Side-chain replacements in a minibinder against a DUF1476 protein

The site on this target, a DUF1476 domain-containing protein from Alphaproteobacteria, mixes oily and charged chemistry on a mostly helical surface. Phe22, Ala26, Val55, Val56, Phe59 and Val60 offer nonpolar contact, while around them lie the acids Glu18, Glu19, Asp53 and Asp58 and the bases Arg23 and Lys52. A binder has to cover the nonpolar groups without stripping water from charges that it cannot pair. All structures and effects described here come from a prediction model, and no binding has been measured.

Target sequence: MSMNDREKAFEAKFAHDEEKRFRAVARRNKLLGYWAAEKLGLSGDAAESYAKDVVVADFVEAGDEDVIRKVLADFQAKGLDLTDRHIRLEIESLSAKVLAELE

Starting binder, 77 residues: MTLQEHFAHLLRRVRRLGEEHPGIDPVEARGRFLDIVFEVMDEVPPGEAVEFRALVRANVRALLDELERLRREARAQ

Computed backbone of the complex, before any changes:
Amino acid sequence: MSMNDREKAFEAKFAHDEEKRFRAVARRNKLLGYWAAEKLGLSGDAAESYAKDVVVADFVEAGDEDVIRKVLADFQAKGLDLTDRHIRLEIESLSAKVLAELE
Amino acid sequence: MTLQEHFAHLLRRVRRLGEEHPGIDPVEARGRFLDIVFEVMDEVPPGEAVEFRALVRANVRALLDELERLRREARAQ
Repeated sequence: MSMNDREKAFEAKFAHDEEKRFRAVARRNKLLGYWAAEKLGLSGDAAESYAKDVVVADFVEAGDEDVIRKVLADFQAKGLDLTDRHIRLEIESLSAKVLAELE
Repeated sequence: MTLQEHFAHLLRRVRRLGEEHPGIDPVEARGRFLDIVFEVMDEVPPGEAVEFRALVRANVRALLDELERLRREARAQ
């Protein structure tokens, strides 16, 4: 294998691993969305739509802050006594779950 | 297909969503947008996936604004 071939093989594996990580984060955000939907009193198709909207929020800015802001704002609009700390703890729990699934 | 062709395909599907579902709830519309994004991503070769996601992320606000504009336009007709 030439040096150029080794570079191409490394780049292909990196891209594949990045795709798996991206989809794992999307799954985590969808699970977070279902958790939040339950708190908001949503069910069925409404809960599904909300969960997907949480995933969309992560597309705007990398990292968890956009997702946290969205969910917190929705909780606050509903008058729920849930804080960013509750959301961060759930993200932590779900992150561990989806990371275990990558293995 | 080229990266630009995959993106053009995504844009066409996003526009069709807005045009064909007048009165769709905005939250549901964004959820269907997400479904389209992943369907198109499944068509992108693994070697191009990172670059395509970066292209989508760089344009997500514009895509969502276009979806909302078409949704409102279709509802008004």

The binder faces the site with its second and third helices. Every replacement is made in the binder, and each trial is compared with the reference, the best design up to that point, which is initially the starting sequence.

Trial 1, p.Arg57Lys, scores far below the reference. Arg57, on helix 3, hydrogen-bonds to the backbone of target Asp58 and Phe59; with lysine, the model finds no convincing placement for the binder. The positive charge is unchanged, so the likely loss is arginine's longer reach and its flat guanidinium group, which can donate to several carbonyl oxygens at once.

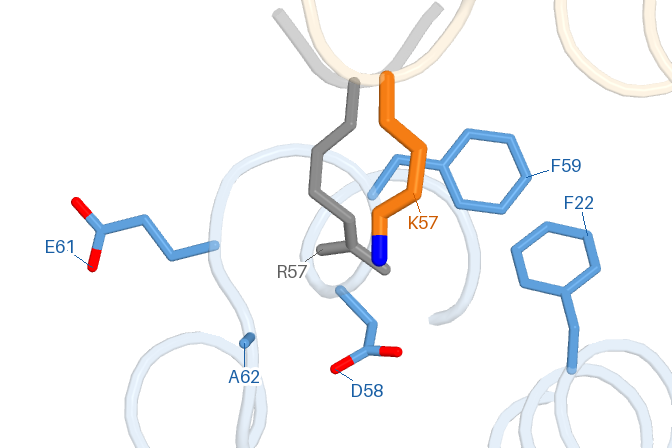
Binder p.Arg57Lys near target Asp58 and Phe59, with the old side chain in gray, the new one in orange and target residues in blue. The close-ups each come from a single predicted structure, whose polar contacts are dashed; only those that persist from model to model count as bonds in the text.

Trial 2, p.Phe38Gln, is predicted to diminish binding sharply. Phe38, on helix 2, rests against target Phe22, Arg23 and Ala26, and the glutamine variant has no reliable docked structure. A flexible polar amide is probably a poor substitute for a ring that covers this much nonpolar surface.

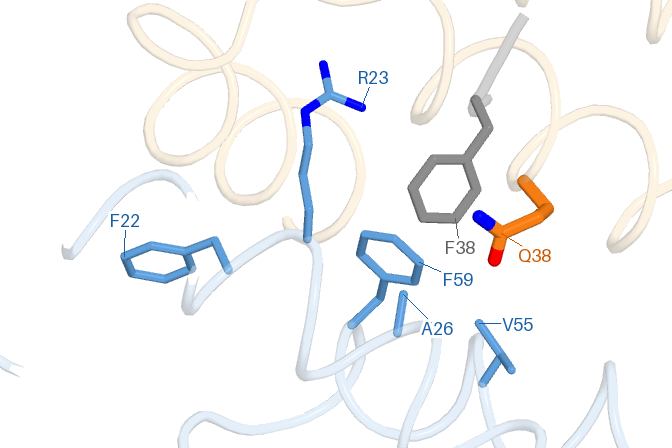
Binder p.Phe38Gln with target Phe22, Arg23 and Ala26.

Trial 3 combines p.Asp35Asn and p.Asp42Glu and is expected to give a much weaker binder. The two helix 2 aspartates form salt bridges with target Lys52 and Arg23, respectively. One replacement removes a charge and the other moves a charge outward by a methylene group. The binding arrangement becomes uncertain, and either change could be responsible.

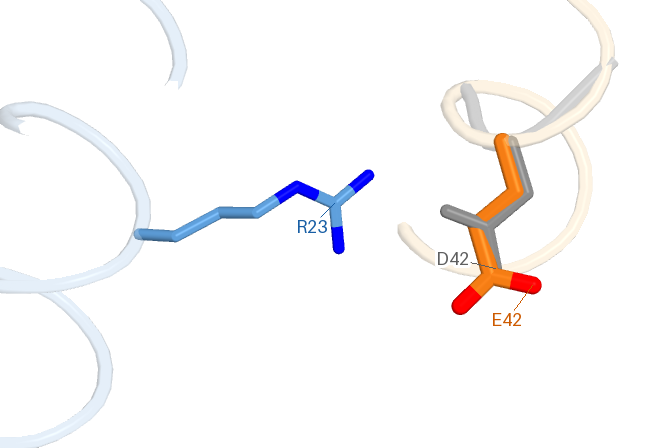
Binder p.Asp42Glu beside target Arg23, with the variant overlaid on the reference pose.

Trial 4, p.Met41Phe with p.Arg57Gln, scores below the reference. Met41, on helix 2, contacts target Phe22, and the new ring touches both Phe22 and Glu19. Gln57 only grazes target Phe59, Glu61 and Ala62, without arginine's backbone hydrogen bonds. Binder Arg53 also loses its salt bridge to target Glu19, and binder Asp42 comes close to that same acid. These polar penalties plausibly outweigh the added packing, though the two replacements cannot be judged separately.

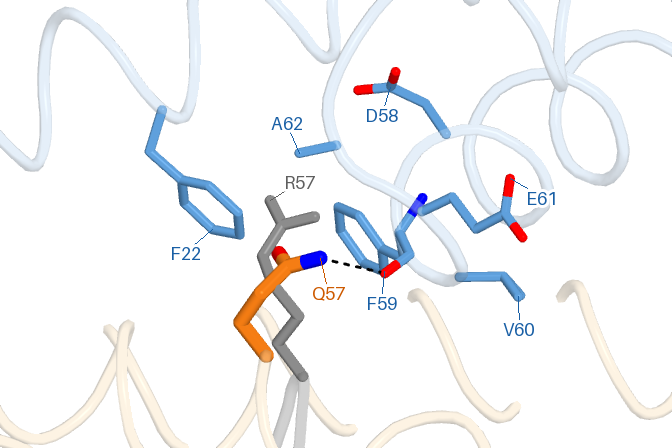
Binder p.Arg57Gln near target Asp58, Phe59, Glu61 and Ala62.

In trial 5, p.Val27Leu and p.Val60Asp together are predicted to be very harmful. Binder Val27, on helix 2, sits against target Ser49 and Asp53, while binder Val60, on helix 3, meets the target's Phe59 and Val60. The variant cannot be placed with confidence. Burying a carboxylate against nonpolar side chains is an obvious potential cost, but the larger leucine may contribute too.

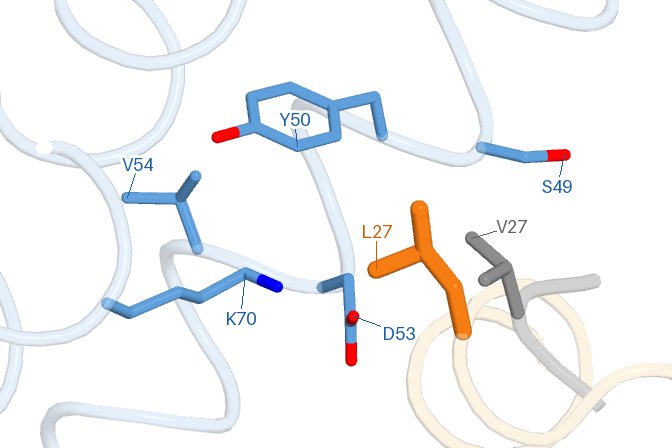
Binder p.Val27Leu near target Ser49 and Asp53, with the variant overlaid on the reference pose.

Trial 6, p.Met41Leu with p.Gly47Leu, is predicted to boost binding. Leu41 keeps methionine's contact with target Phe22. Gly47, on helix 3, has no consistent partner, whereas Leu47 reaches target Glu11 and Ala12. The wider contact area may explain the gain, and leucine also favors a helix more than glycine does, but neither replacement is tested alone. Both enter the reference.

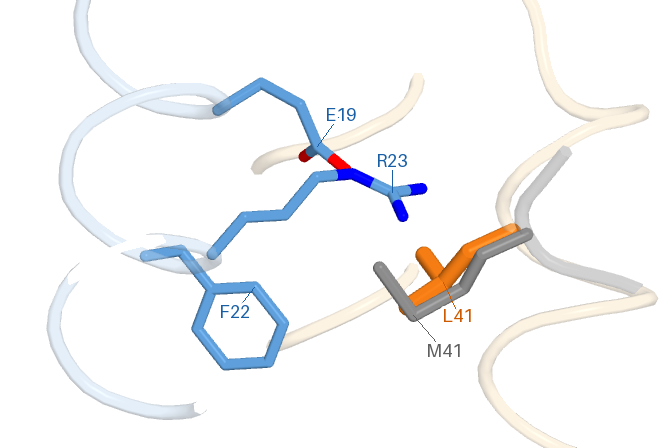
Binder p.Met41Leu with target Glu19, Phe22 and Arg23.

Trial 7 pairs p.Phe38Ile with p.Pro46Val and scores far below the new reference. Pro46, on helix 3, only brushes target Ala15, while Phe38 lies against target Phe22, Arg23 and Ala26. No dependable complex emerges. Isoleucine is nonpolar but lacks the ring's reach and flat face, which may matter here; losing proline could also alter the binder's local backbone.

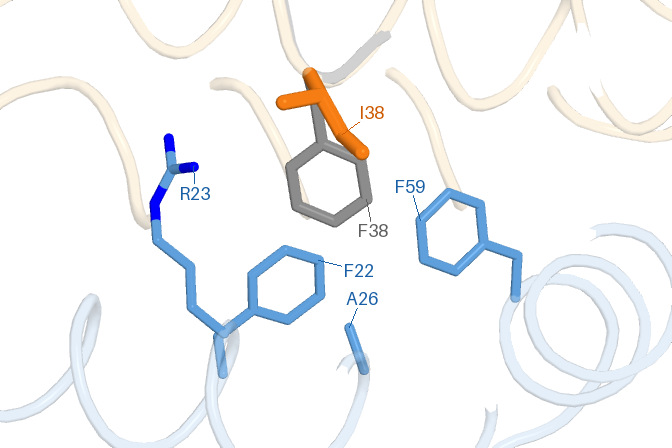
Binder p.Phe38Ile near target Phe22, Arg23 and Ala26, with the variant overlaid on the reference pose.

Trial 8, p.Leu34Val with p.Leu47Gly, is expected to yield a far weaker binder. Leu34, on helix 2, nestles among target Lys52, Val55, Val56 and Phe59, and Leu47 touches target Glu11 and Ala12. The model no longer settles on a binding mode. Because the starting design docks with Gly47, suspicion falls on the shorter Val34, although the reversion may add to the loss.

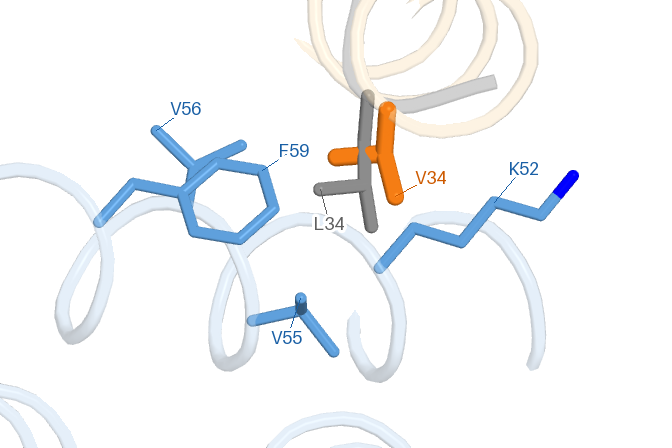
Binder p.Leu34Val among target Lys52, Val55, Val56 and Phe59.

Trial 9, p.Val27Asn with p.Arg30Asp, is predicted to diminish binding greatly. Both positions face target Asp53: Val27 lies against it and Ser49, and Arg30, on helix 2, forms a salt bridge with it. The variant's position is unresolved. Reversing the charge would put acid against acid, a likely penalty on top of any from making position 27 polar.

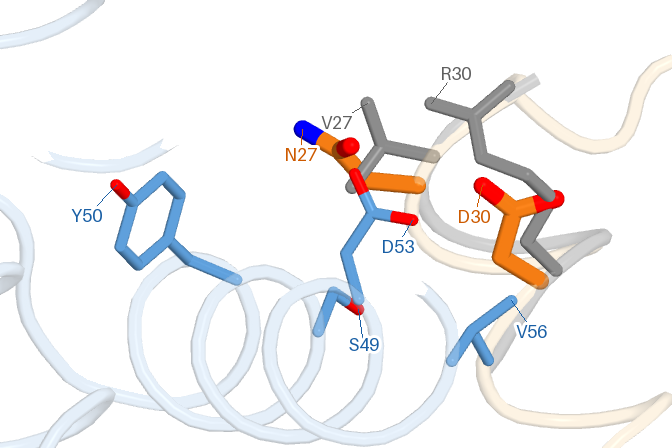
Binder p.Val27Asn and p.Arg30Asp near target Ser49 and Asp53, with the variant overlaid on the reference pose.

Trial 10, p.Ile24Ala, is predicted to be harmless, scoring about level with the reference. Neither side chain at this loop position has lasting contact with the target, which probably explains the tolerance. Binder Arg30 now lies near target Lys70, a like charge, without evident cost. The reference keeps Ile24.

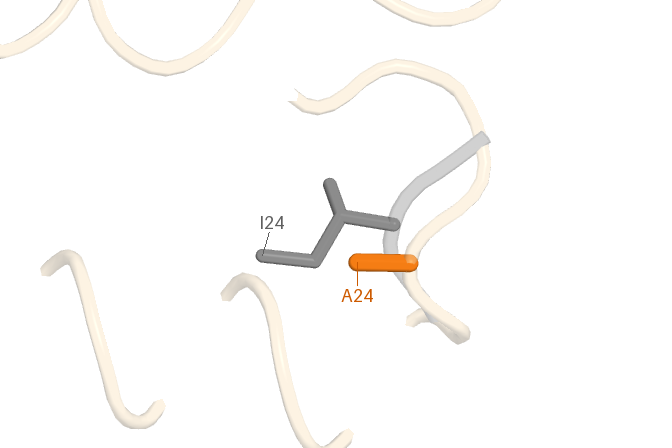
Binder p.Ile24Ala, with no target residue close enough to be drawn.

Trial 11, p.Leu34Phe with p.Phe38Trp, scores well below the reference. The original residues cover neighboring patches, Leu34 around target Val55, Val56 and Phe59, and Phe38 around target Phe22 and Ala26. Enlarging both leaves no credible docked arrangement. Crowding is a reasonable inference, though it cannot be assigned to either ring.

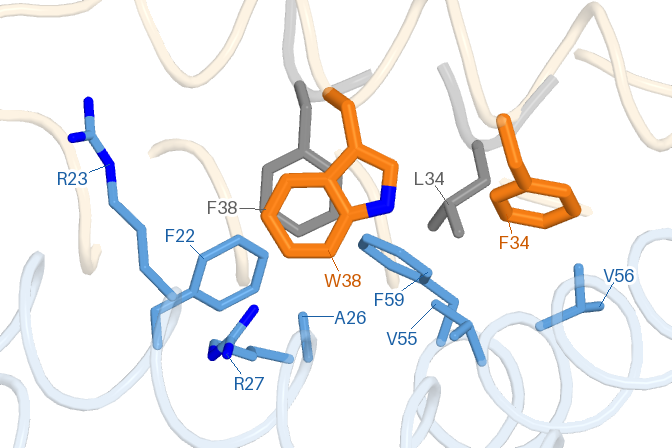
Binder p.Leu34Phe and p.Phe38Trp with target Phe22, Arg23, Ala26, Val55, Val56 and Phe59.

Trial 12, p.Arg30Ala, is predicted to be severely harmful. Arginine both lies against target Asp53 and pairs with its charge; alanine is too short for the first role and lacks the charge for the second. The placement becomes unreliable even without an opposing acid, suggesting that Arg30 itself helps hold the binder in position.

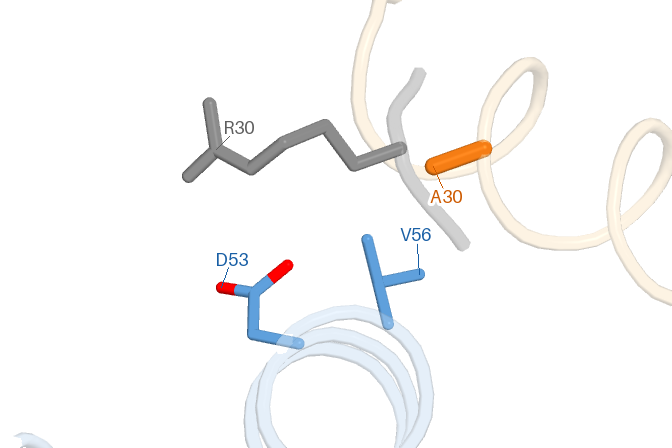
Binder p.Arg30Ala near target Asp53 and Val56.

Trial 13, p.Gly31Ala, scores above the reference. Gly31, on helix 2, scarcely reaches target Lys52, while alanine's methyl group fits against both Ser49 and Lys52. Binder Phe33 and Leu64 also gain contact with target Val56, although Arg30 approaches the like charge of target Lys70. The methyl probably fills a small gap and may steady the helix. Ala31 is carried forward.

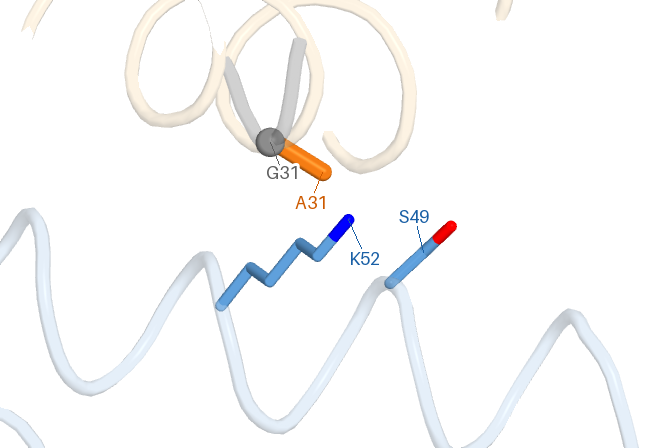
Binder p.Gly31Ala with target Ser49 and Lys52.

With p.Ala31Tyr and p.Leu34Phe, trial 14 is expected to be a much weaker binder. Ala31 sits close against target Ser49 and Lys52, and Leu34 adjoins it on Lys52, Val55, Val56 and Phe59. The model cannot dock the variant with any assurance. Aromatic rings may be too bulky here, but Phe34 also appears in trial 11, so the result does not establish a separate cost for tyrosine.

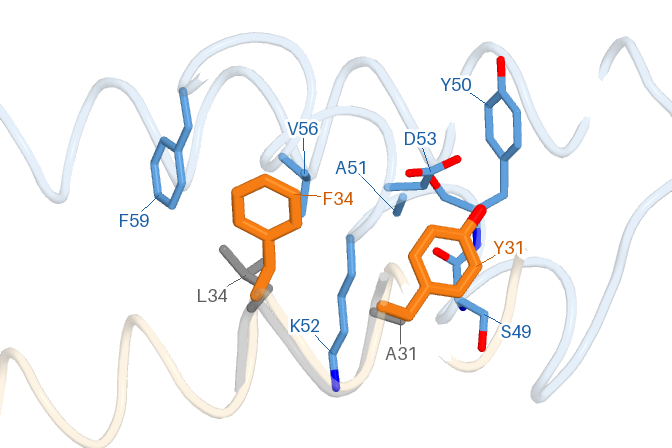
Binder p.Ala31Tyr and p.Leu34Phe near target Ser49, Lys52, Val56 and Phe59, with the variant overlaid on the reference pose.

Trial 15, p.Val27Ser with p.Leu34Ala, is predicted to diminish binding steeply. Both replacements remove nonpolar bulk, at target Ser49 and Asp53 and at the patch around target Val56, and no trustworthy pose remains. Variants with smaller and larger residues at position 34 all fare poorly, consistent with a close fit for leucine, though each carries a second replacement.

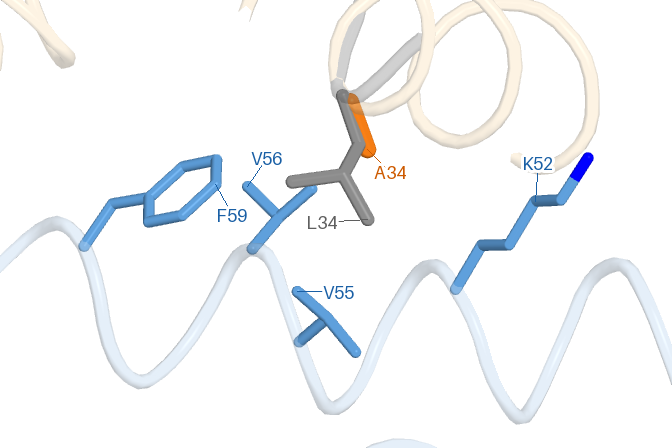
Binder p.Leu34Ala among target Lys52, Val55, Val56 and Phe59.

Trial 16, p.Arg53Ile with p.Arg61Lys, is predicted to be helpful. In the current reference, Arg53 on helix 3 touches target Phe22 but no longer has its initial salt bridge to Glu19; Ile53 contacts both residues. Lys61, on the same helix, gives up arginine's contact with target Val60 and its salt bridge to target Glu61. Binder Leu41 gains contact with target Arg23, and binder Ala49 with target Glu19. Meanwhile, target Phe59 loses its contact with Phe38 and its backbone hydrogen bond from Arg57. Closer packing around Glu19 and Phe22 may outweigh these losses, but the contacts alone do not settle it. Both replacements join the reference.

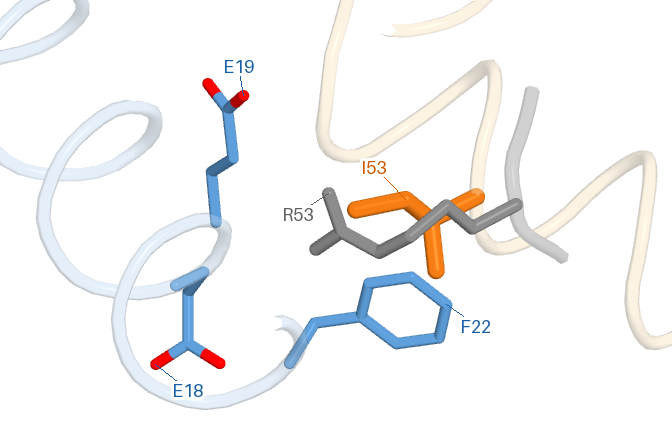
Binder p.Arg53Ile with target Glu18, Glu19 and Phe22.

Trial 17, p.Arg30Gln with p.Phe38Met, scores far below the reference. Glutamine would remove Arg30's proximity in charge to target Lys70, but also its salt bridge to target Asp53. Methionine offers a flexible chain in place of the ring against target Phe22, Arg23 and Ala26. The complex is again poorly defined, in keeping with the earlier losses at both positions.

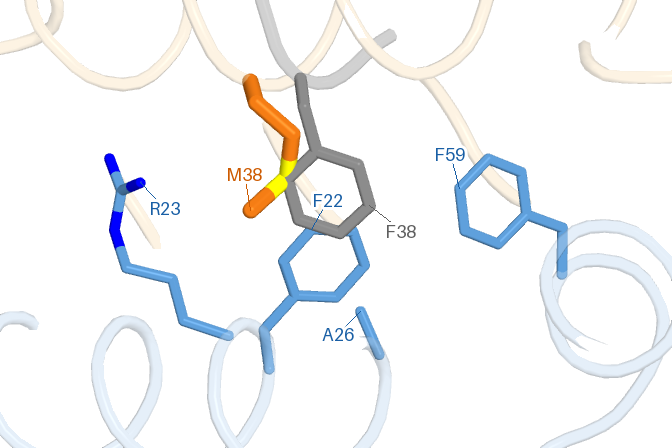
Binder p.Phe38Met near target Phe22, Arg23 and Ala26.

The best design overall is that of trial 16, carrying p.Gly31Ala, p.Met41Leu, p.Gly47Leu, p.Arg53Ile and p.Arg61Lys. It scores far above the start, and its interface is predicted with confidence.

Final binder: MTLQEHFAHLLRRVRRLGEEHPGIDPVEARARFLDIVFEVLDEVPPLEAVEFIALVRANVKALLDELERLRREARAQ

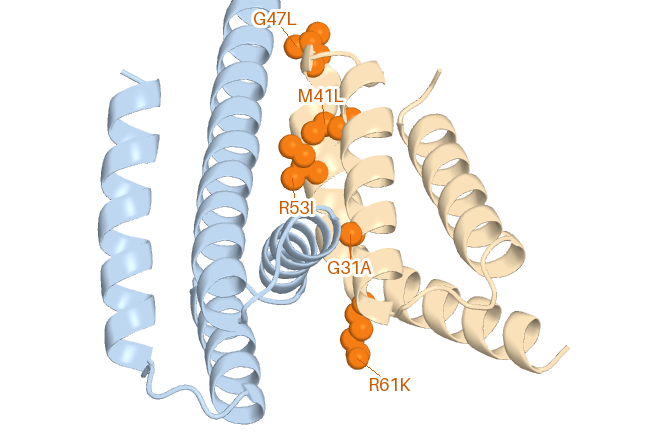
The final complex, with the target in pale blue, the binder in pale orange and side chains that differ from the start as orange spheres.

For this target, the predictions favor a closely fitted nonpolar core: binder Phe38 against target Phe22, Arg23 and Ala26, and binder Leu34 against target Lys52, Val55, Val56 and Phe59. They favor arginine at binder position 30, paired with target Asp53, and at 57, bonded to the backbone of target Asp58. Single replacements support Arg30, Phe38 and Arg57 directly. The cases for Leu34, for compact valines at binder positions 27 and 60, and for binder Asp35 and Asp42 opposite target Lys52 and Arg23 rest on paired replacements.

Around that core, the predictions favor modest aliphatic contact: alanine at binder position 31 and, on evidence from pairs, leucine at 41 and 47 and isoleucine at 53. The salt bridge from binder position 61 appears dispensable in that setting, and loop position 24 tolerates alanine. The changes to avoid are resizing the core side chains, crowding helix 2 with larger rings, placing an acid against target Phe59 or Asp53, and assuming that a residue of the same charge will make the same bonds.